Side-chain requirements for a minibinder against a bacterial hydrolase

A protein surface that mixes exposed hydrocarbon with positive charge poses a double problem: a partner must cover the nonpolar side chains closely without stranding the charged ones away from water. The site considered here, on bacterial L-2-amino-thiazoline-4-carboxylic acid hydrolase, was of this kind, a largely helical face with phenylalanine, leucine and methionine among lysines and arginines. It was approached with a helical minibinder of 82 residues. All structures and effects on binding described here were computed, and none has been tested by experiment.

Target sequence: MTYKKFYQGKLPPHLLEQIDAEHKAKMSLLVQKTEHGNWTKEQRKRQKSSILPNIALYQTFLENGIPPEKAKALVRAYSFYKAEKFHGILETLFYLPGFFRLFRFFMRMGMKGREIWISKLRTDNTAEYSMDVLKCLWADTCAAFGCPEICEIFCLCDFIVFGNIKQMRFKRSQTLGMGGGKCDFCFRSKKSKHP

Starting binder sequence: MLSPEDEEIIEELFEYLEEYRRIAAGDPELLARLAENDENADTGLEVMLARIAAKLARRYEDAPDEEFDAFAEEFFRRRRRR

In silico complex, binder last:
């Protein structure tokens, strides 16, 4: 569901049409700004596809006179909606036999490289997968575009995605986007019995 | 030497990564389709991953962890060479 469809009935129709048009123009400007920064080609691709649309939405809300707290809440609502859809799929996959082993494999596959994340593996075994994220493109991009305050929305999406899964416990005490020195991800299998 | 089934799963993993890279590359036609069919486009990549996950789960359901670890290391070895 696009953000335009998501906000139908939540914003006046005239305002939503104006925001949609201005978002498209804002996206063009933000993409151009990444071309003049110190971003790699891979970083710019991820920014364009996954980060800048939310920054553009936030900035467009602000430019239409929406107060910062309400603008942030609107972006959060859409982001959480999308996170709930992903959570549903992940929760279903955990009913597959031995899925925690596969989850660890997919996490390693997704965290490979140093352009989007810089991470350090702590633990990877049958009971636990844990890592520290030391640099995150979402945090860096939000800061570079003058809106570090919205990065926490993406960090909070992780609790929606990974939380409330019968077969797995997710813990994280800090994030870069919320002012921490790292993102300390910890995933523990609940199939491990505790005496 | 991996089994024919393992070889098929590895190729599906690389197909998933390539589709992900096309999306990340910002293909305008693909992004326009994703924006208009957000549910279907997201479900498409997620369905690919779910199908691969199901194949792996069945293939390794009763296998020792070391056997799956060998599969995983071979996949990452090939990925590094691509």

In the starting model, binder helices 1, 3 and 4 lay against the target's Leu102, Phe105, Phe106 and Met109, while the binder's Asp65 and Glu73 formed salt bridges with target Arg101 and Arg108. At each step, mutations were made in the best design so far, termed the parent sequence, and the variant was compared with it.

The first step introduced L13S/E73Y, and the predicted effect on affinity was detrimental. Binder Leu13, in helix 1, had packed against target Phe105, and Glu73, in helix 4, had paired with Arg108. The variant could not be placed reliably on the target. Either the lost hydrocarbon or the lost charge might have been responsible, and the starting sequence was kept.

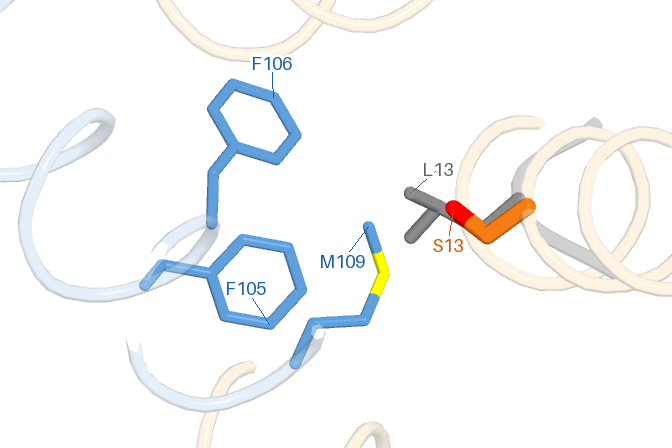
L13S overlaid on the parent's pose near target Phe105, Phe106 and Met109, with the old side chain in gray, the new one in orange and target residues in blue. Each close-up shows one of several predicted models, with close polar atoms joined by dashes; the text goes by what most predictions agree on, which may be fewer bonds.

D42V/A57V, both in helix 3, made predicted binding weaker. Binder Asp42 had no persistent target contact, and Ala57 only grazed target Leu96, Pro97 and Leu102. No dependable model of the complex emerged, and the pair was discarded. Valine branches close to the backbone and suits helices less well than alanine, which offered one possible explanation.

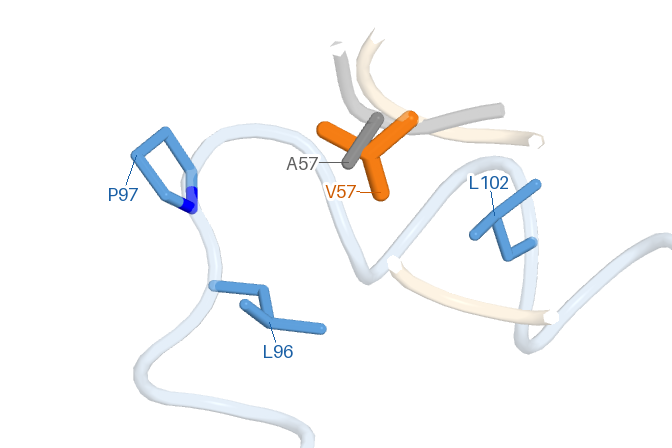
A57V beside target Leu96, Pro97 and Leu102.

With F76Y, the binder's modeled hold on the target was looser. Phe76, in helix 4, had rested against target Phe105, Arg108 and Met109, whereas the tyrosine variant had no well-defined binding position. Since the two residues differ only by a hydroxyl, this largely nonpolar setting probably accommodated a polar group poorly. Phenylalanine was retained.

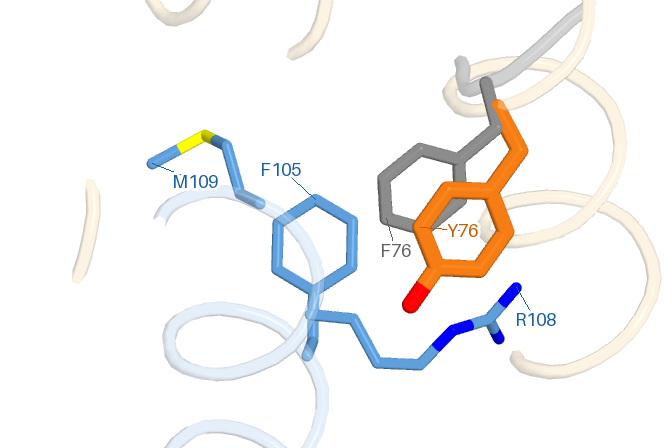
F76Y overlaid on the parent's pose, with target Phe105, Arg108 and Met109.

If tested, Y60E/R79Y would be expected to fall behind the parent sequence. Binder Tyr60, in helix 3, had made a backbone hydrogen bond with target Arg101. Arg79, in helix 4, had hydrogen-bonded to the backbone of target Met109 and packed against Lys112, despite their like charges. The variant's placement was too uncertain to reveal new contacts, and neither mutation was kept.

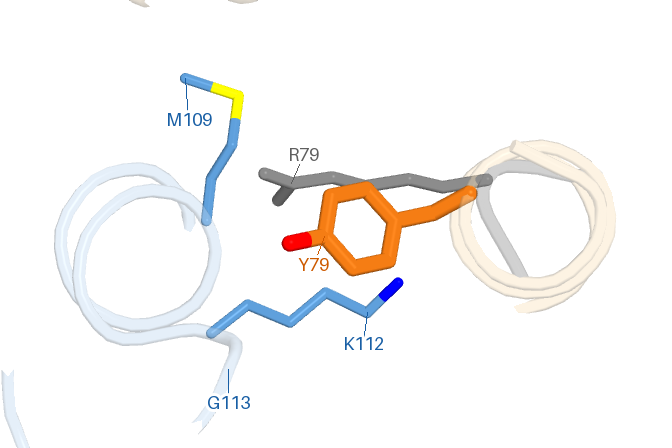
R79Y, from the double mutant, overlaid on the parent's pose near target Met109, Lys112 and Gly113.

Under R79Y alone, the interface was predicted to become weaker. Again no reliable complex was obtained, so this mutation was sufficient for a setback without Y60E. Tyrosine removed the positive charge near target Lys112, but a rigid ring was presumably unable to reach the Met109 backbone as the flexible arginine had. The parent sequence was unchanged.

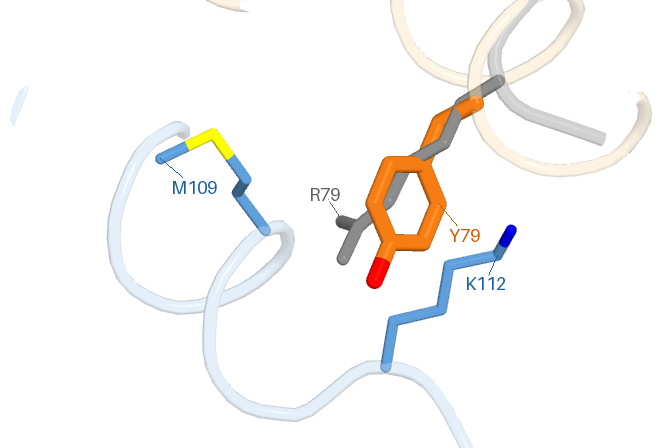
R79Y overlaid on the parent's pose, with target Met109 and Lys112.

The computed effect of A25E/N40D on affinity was strongly beneficial. In helix 1, Ala25 had merely packed against target Lys45; glutamate kept that contact and added a salt bridge, and the neighboring Ala24 also came against the lysine. In a binder loop, Asn40 had lacked a steady partner, but Asp40 packed against target Met1 and hydrogen-bonded to its backbone. It took over that role from binder Asp38, which shifted to target Thr2 and Lys5, while binder Glu46 lost contact with target Ile89. Added acids plausibly suited this basic surface, although the gain could not be divided between them. The double mutant became the parent sequence.

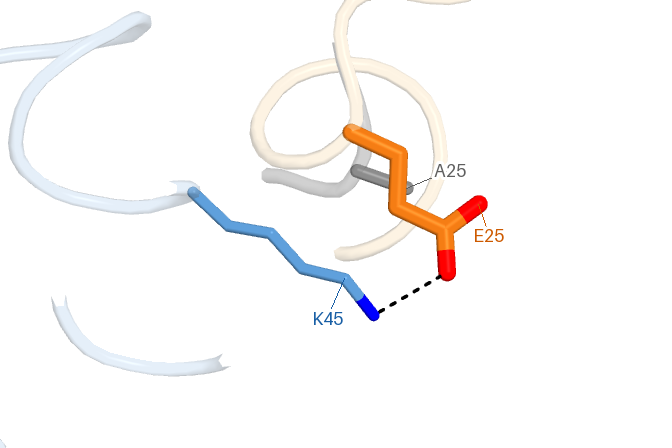
A25E beside target Lys45.

A53V/E61A made modeled binding much weaker. Ala53, in helix 3, had packed against target Leu93 and Phe106, and valine additionally reached Phe99. Glu61, in the following loop, had lain against target Pro97, whereas alanine only brushed Arg101. Crowding at position 53 or the loss of the glutamate could each have outweighed the extra nonpolar contact. Both mutations were rejected.

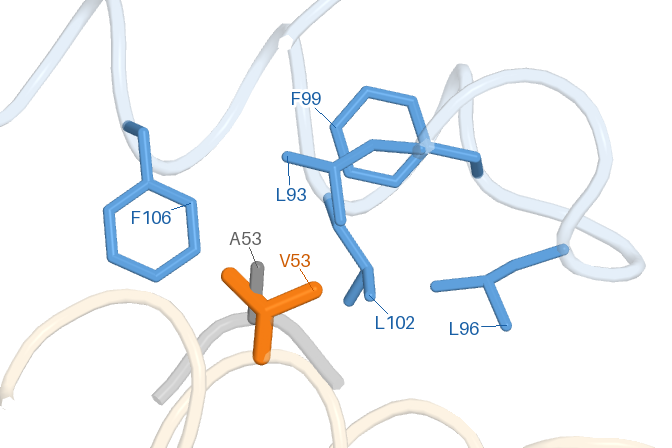
A53V among target Leu93, Leu96, Phe99, Leu102 and Phe106.

The next mutation, E46F, gave a tighter predicted hold on the target. Glu46, in helix 3, had placed a charged side chain against target Phe86. Phenylalanine packed against both Phe86 and Ile89, and binder Asp42 also settled against Phe86, although Asp40 lost its packing on Met1. An aromatic ring probably covered this nonpolar patch without the cost of stripping water from a carboxylate. E46F was carried forward.

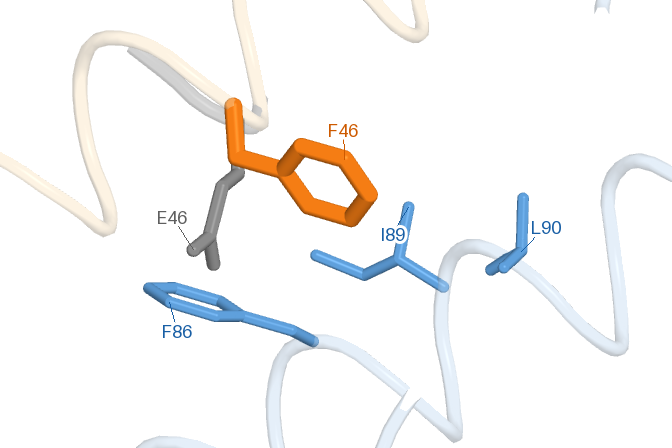
E46F with target Phe86, Ile89 and Leu90.

R79L was projected to finish behind the parent sequence. Leucine still packed against target Lys112 but could not donate the arginine's hydrogen bond to the Met109 backbone. Together with the tyrosine result, this suggested that the long hydrogen-bond donor was worth more than relief from a nearby like charge. Arg79 stayed.

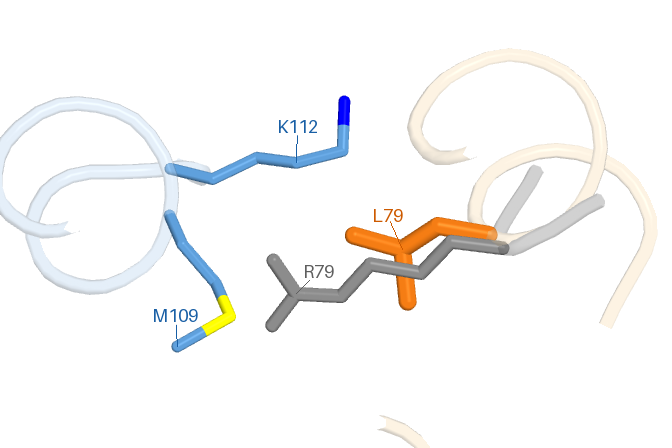
R79L beside target Met109 and Lys112.

Under E11D, the modeled interface became neither appreciably stronger nor weaker. Neither acid at this helix 1 position engaged the target consistently, and the charge was conserved. Binder Leu13 lost a contact with target Met109 at no evident cost. The mutation was not adopted.

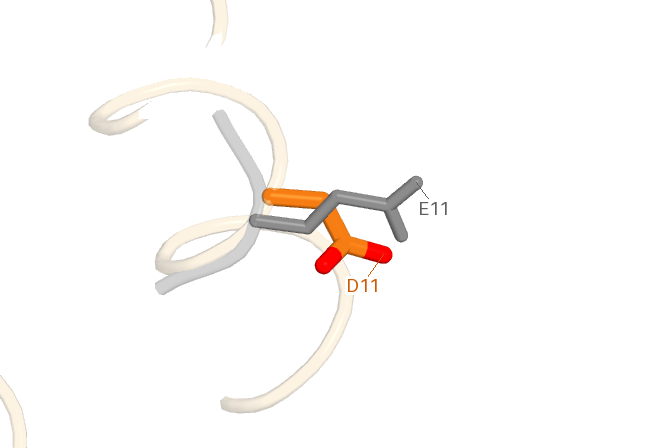
E11D, with no target residue close enough to be drawn.

For E25I/A72F, the estimated effect on affinity was severely detrimental. Isoleucine could not form the salt bridge that binder Glu25 had made with target Lys45, and a large ring was introduced in helix 4 where Ala72 already touched target Phe105. The variant had no trustworthy docked arrangement. Lost charge pairing and steric crowding were both credible causes, and the pair was abandoned.

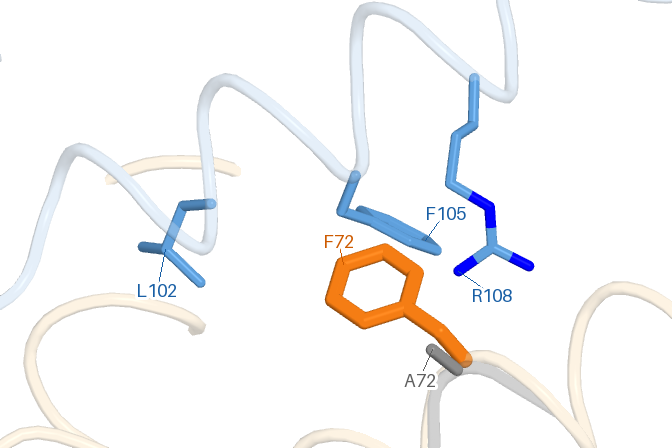
A72F overlaid on the parent's pose, with target Leu102, Phe105 and Arg108.

L13S, now on its own, made computed binding much weaker. Leucine had packed against target Phe105 and Met109, whereas serine kept no regular contact, and new packing between binder Ile52 and target Phe106 did not compensate. A small polar residue probably left this hydrophobic surface poorly covered, which may also have contributed in the first step. Leu13 was preserved.

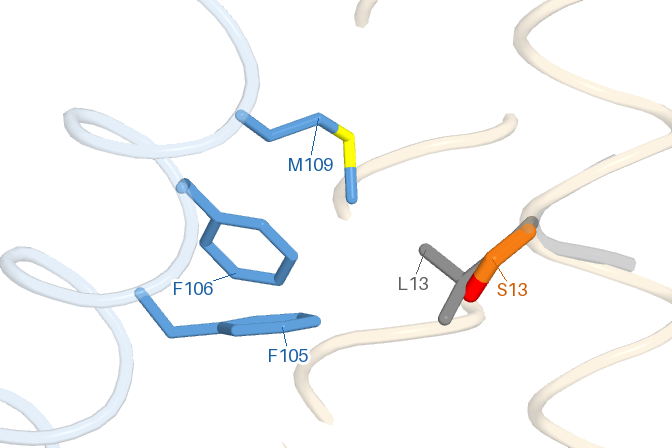
L13S near target Phe105, Phe106 and Met109.

E39L loosened the binder's predicted hold. Glu39, in a loop, had only skimmed target Thr2, and leucine found no lasting partner. Farther away, binder Leu13 and Leu56 lost contacts with target Met109 and Phe105, respectively. These changes did not clearly explain the result, though trading an acid for exposed hydrocarbon may have been unfavorable near a basic surface. Glu39 was kept.

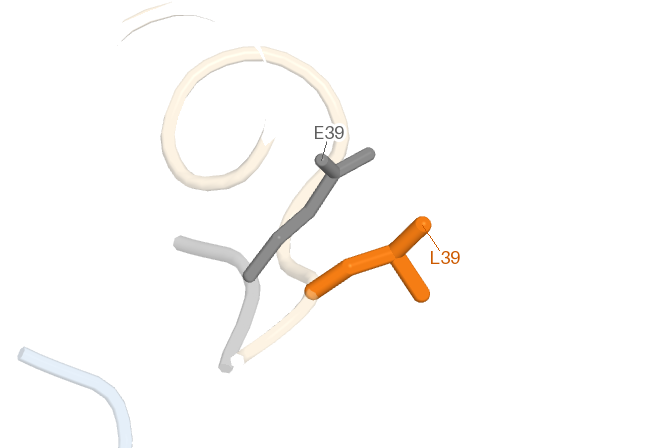
E39L, with no target residue near enough to be shown.

In a test, A53G would be expected to come out roughly level with the parent sequence. The alanine had packed against target Leu93 and Phe106, while glycine made only glancing contact with Phe99, Leu102 and Phe106. The methyl group therefore seemed to contribute little, although it was retained.

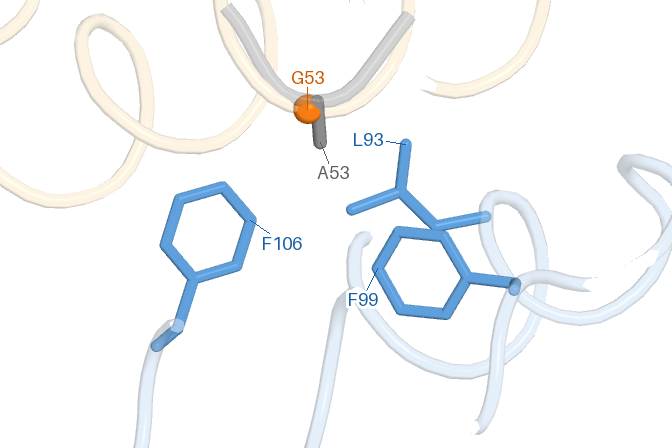
A53G with target Leu93, Phe99 and Phe106.

Under Y20E, the interface was predicted to become stronger. Tyr20, in helix 1, had packed against target Arg46 and hydrogen-bonded to it; glutamate replaced these contacts with a salt bridge. Charge complementarity apparently served this arginine better than a neutral ring did, even though binder Asp38 lost a salt bridge with target Lys5. The variant became the parent sequence.

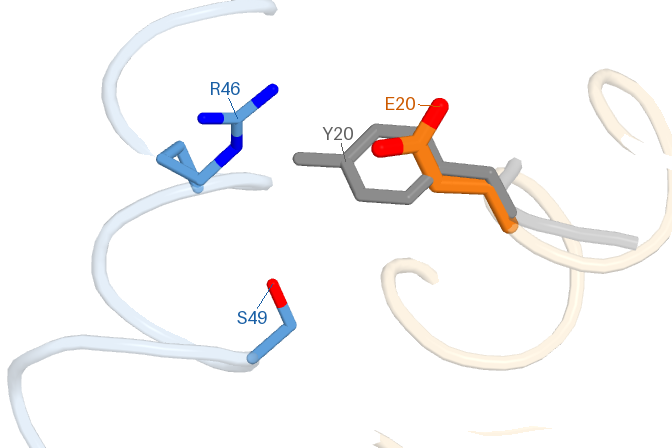
Y20E beside target Arg46 and Ser49.

L56I had essentially no expected effect on affinity. Leu56, in helix 3, had touched target Leu102, Phe105 and Phe106, whereas isoleucine reached only Leu102. The binder also lost the contact of Leu13 with target Met109 and a backbone hydrogen bond between Ala63 and target Arg101. A new salt bridge from binder Asp40 to target Lys82 may have offset these losses. Leucine remained in place.

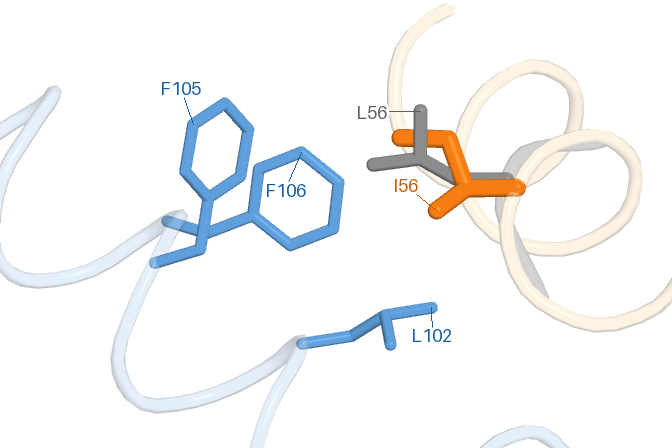
L56I with target Leu102, Phe105 and Phe106.

E19R/G44Y made predicted binding stronger. Neither position, in helices 1 and 3 respectively, held a steady target contact before or after mutation. Elsewhere, binder Asp40 gained the salt bridge with target Lys82, and Leu13 lost contact with Met109. Both shifts had also accompanied L56I, so the contacts did not account for the gain. Replacing glycine may have steadied helix 3, but neither mutation was examined alone. Both were kept.

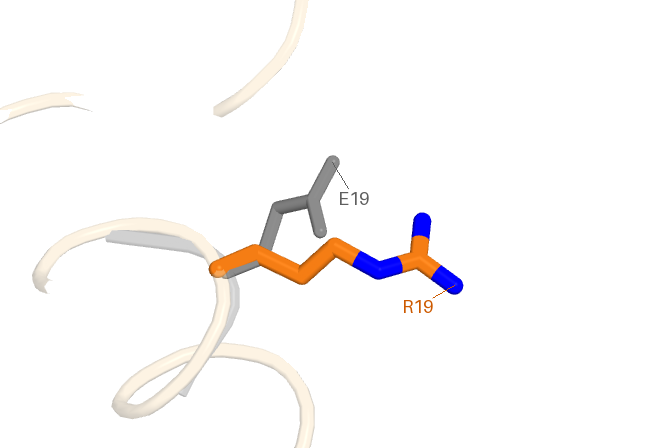
E19R, with no target residue within drawing distance.

The resulting design, carrying E19R/Y20E/A25E/N40D/G44Y/E46F, was the best overall. It was predicted to bind far better than the starting sequence, and its interface was modeled with confidence.

Final binder sequence: MLSPEDEEIIEELFEYLERERRIAEGDPELLARLAENDEDADTYLFVMLARIAAKLARRYEDAPDEEFDAFAEEFFRRRRRR

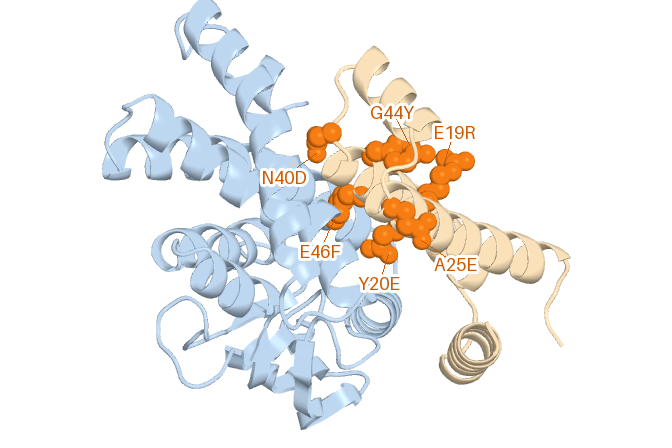
The final complex, with the target in pale blue, the binder in pale orange and side chains that differ from the start as orange spheres.

Overall, the predictions favored a hydrophobic center flanked by matched polar groups. Binder Leu13, Leu49, Leu56, Phe68, Phe75 and Phe76 covered the target surface formed by Leu102, Phe105, Phe106 and Met109, and Phe46 extended the coverage to Phe86 and Ile89. Within this group, the comparisons supported leucine at position 13 and phenylalanine at 46 and 76, while position 56 tolerated isoleucine. Around the center, the models favored binder acids facing target bases: Glu20 with Arg46, Glu25 with Lys45, Asp40 and Asp42 with Lys82, and Asp65 with Arg101, although only Glu20 was introduced in isolation. Position 79 was best served by arginine, which reached the target's Met109 backbone.

The predictions argued against serine at binder position 13, an added hydroxyl at 76, tyrosine or leucine at 79 and leucine at 39. They also favored, more tentatively, leaving Ala53, Ala57 and Ala72 small, since larger residues there appeared only in double mutants that were predicted to bind less well.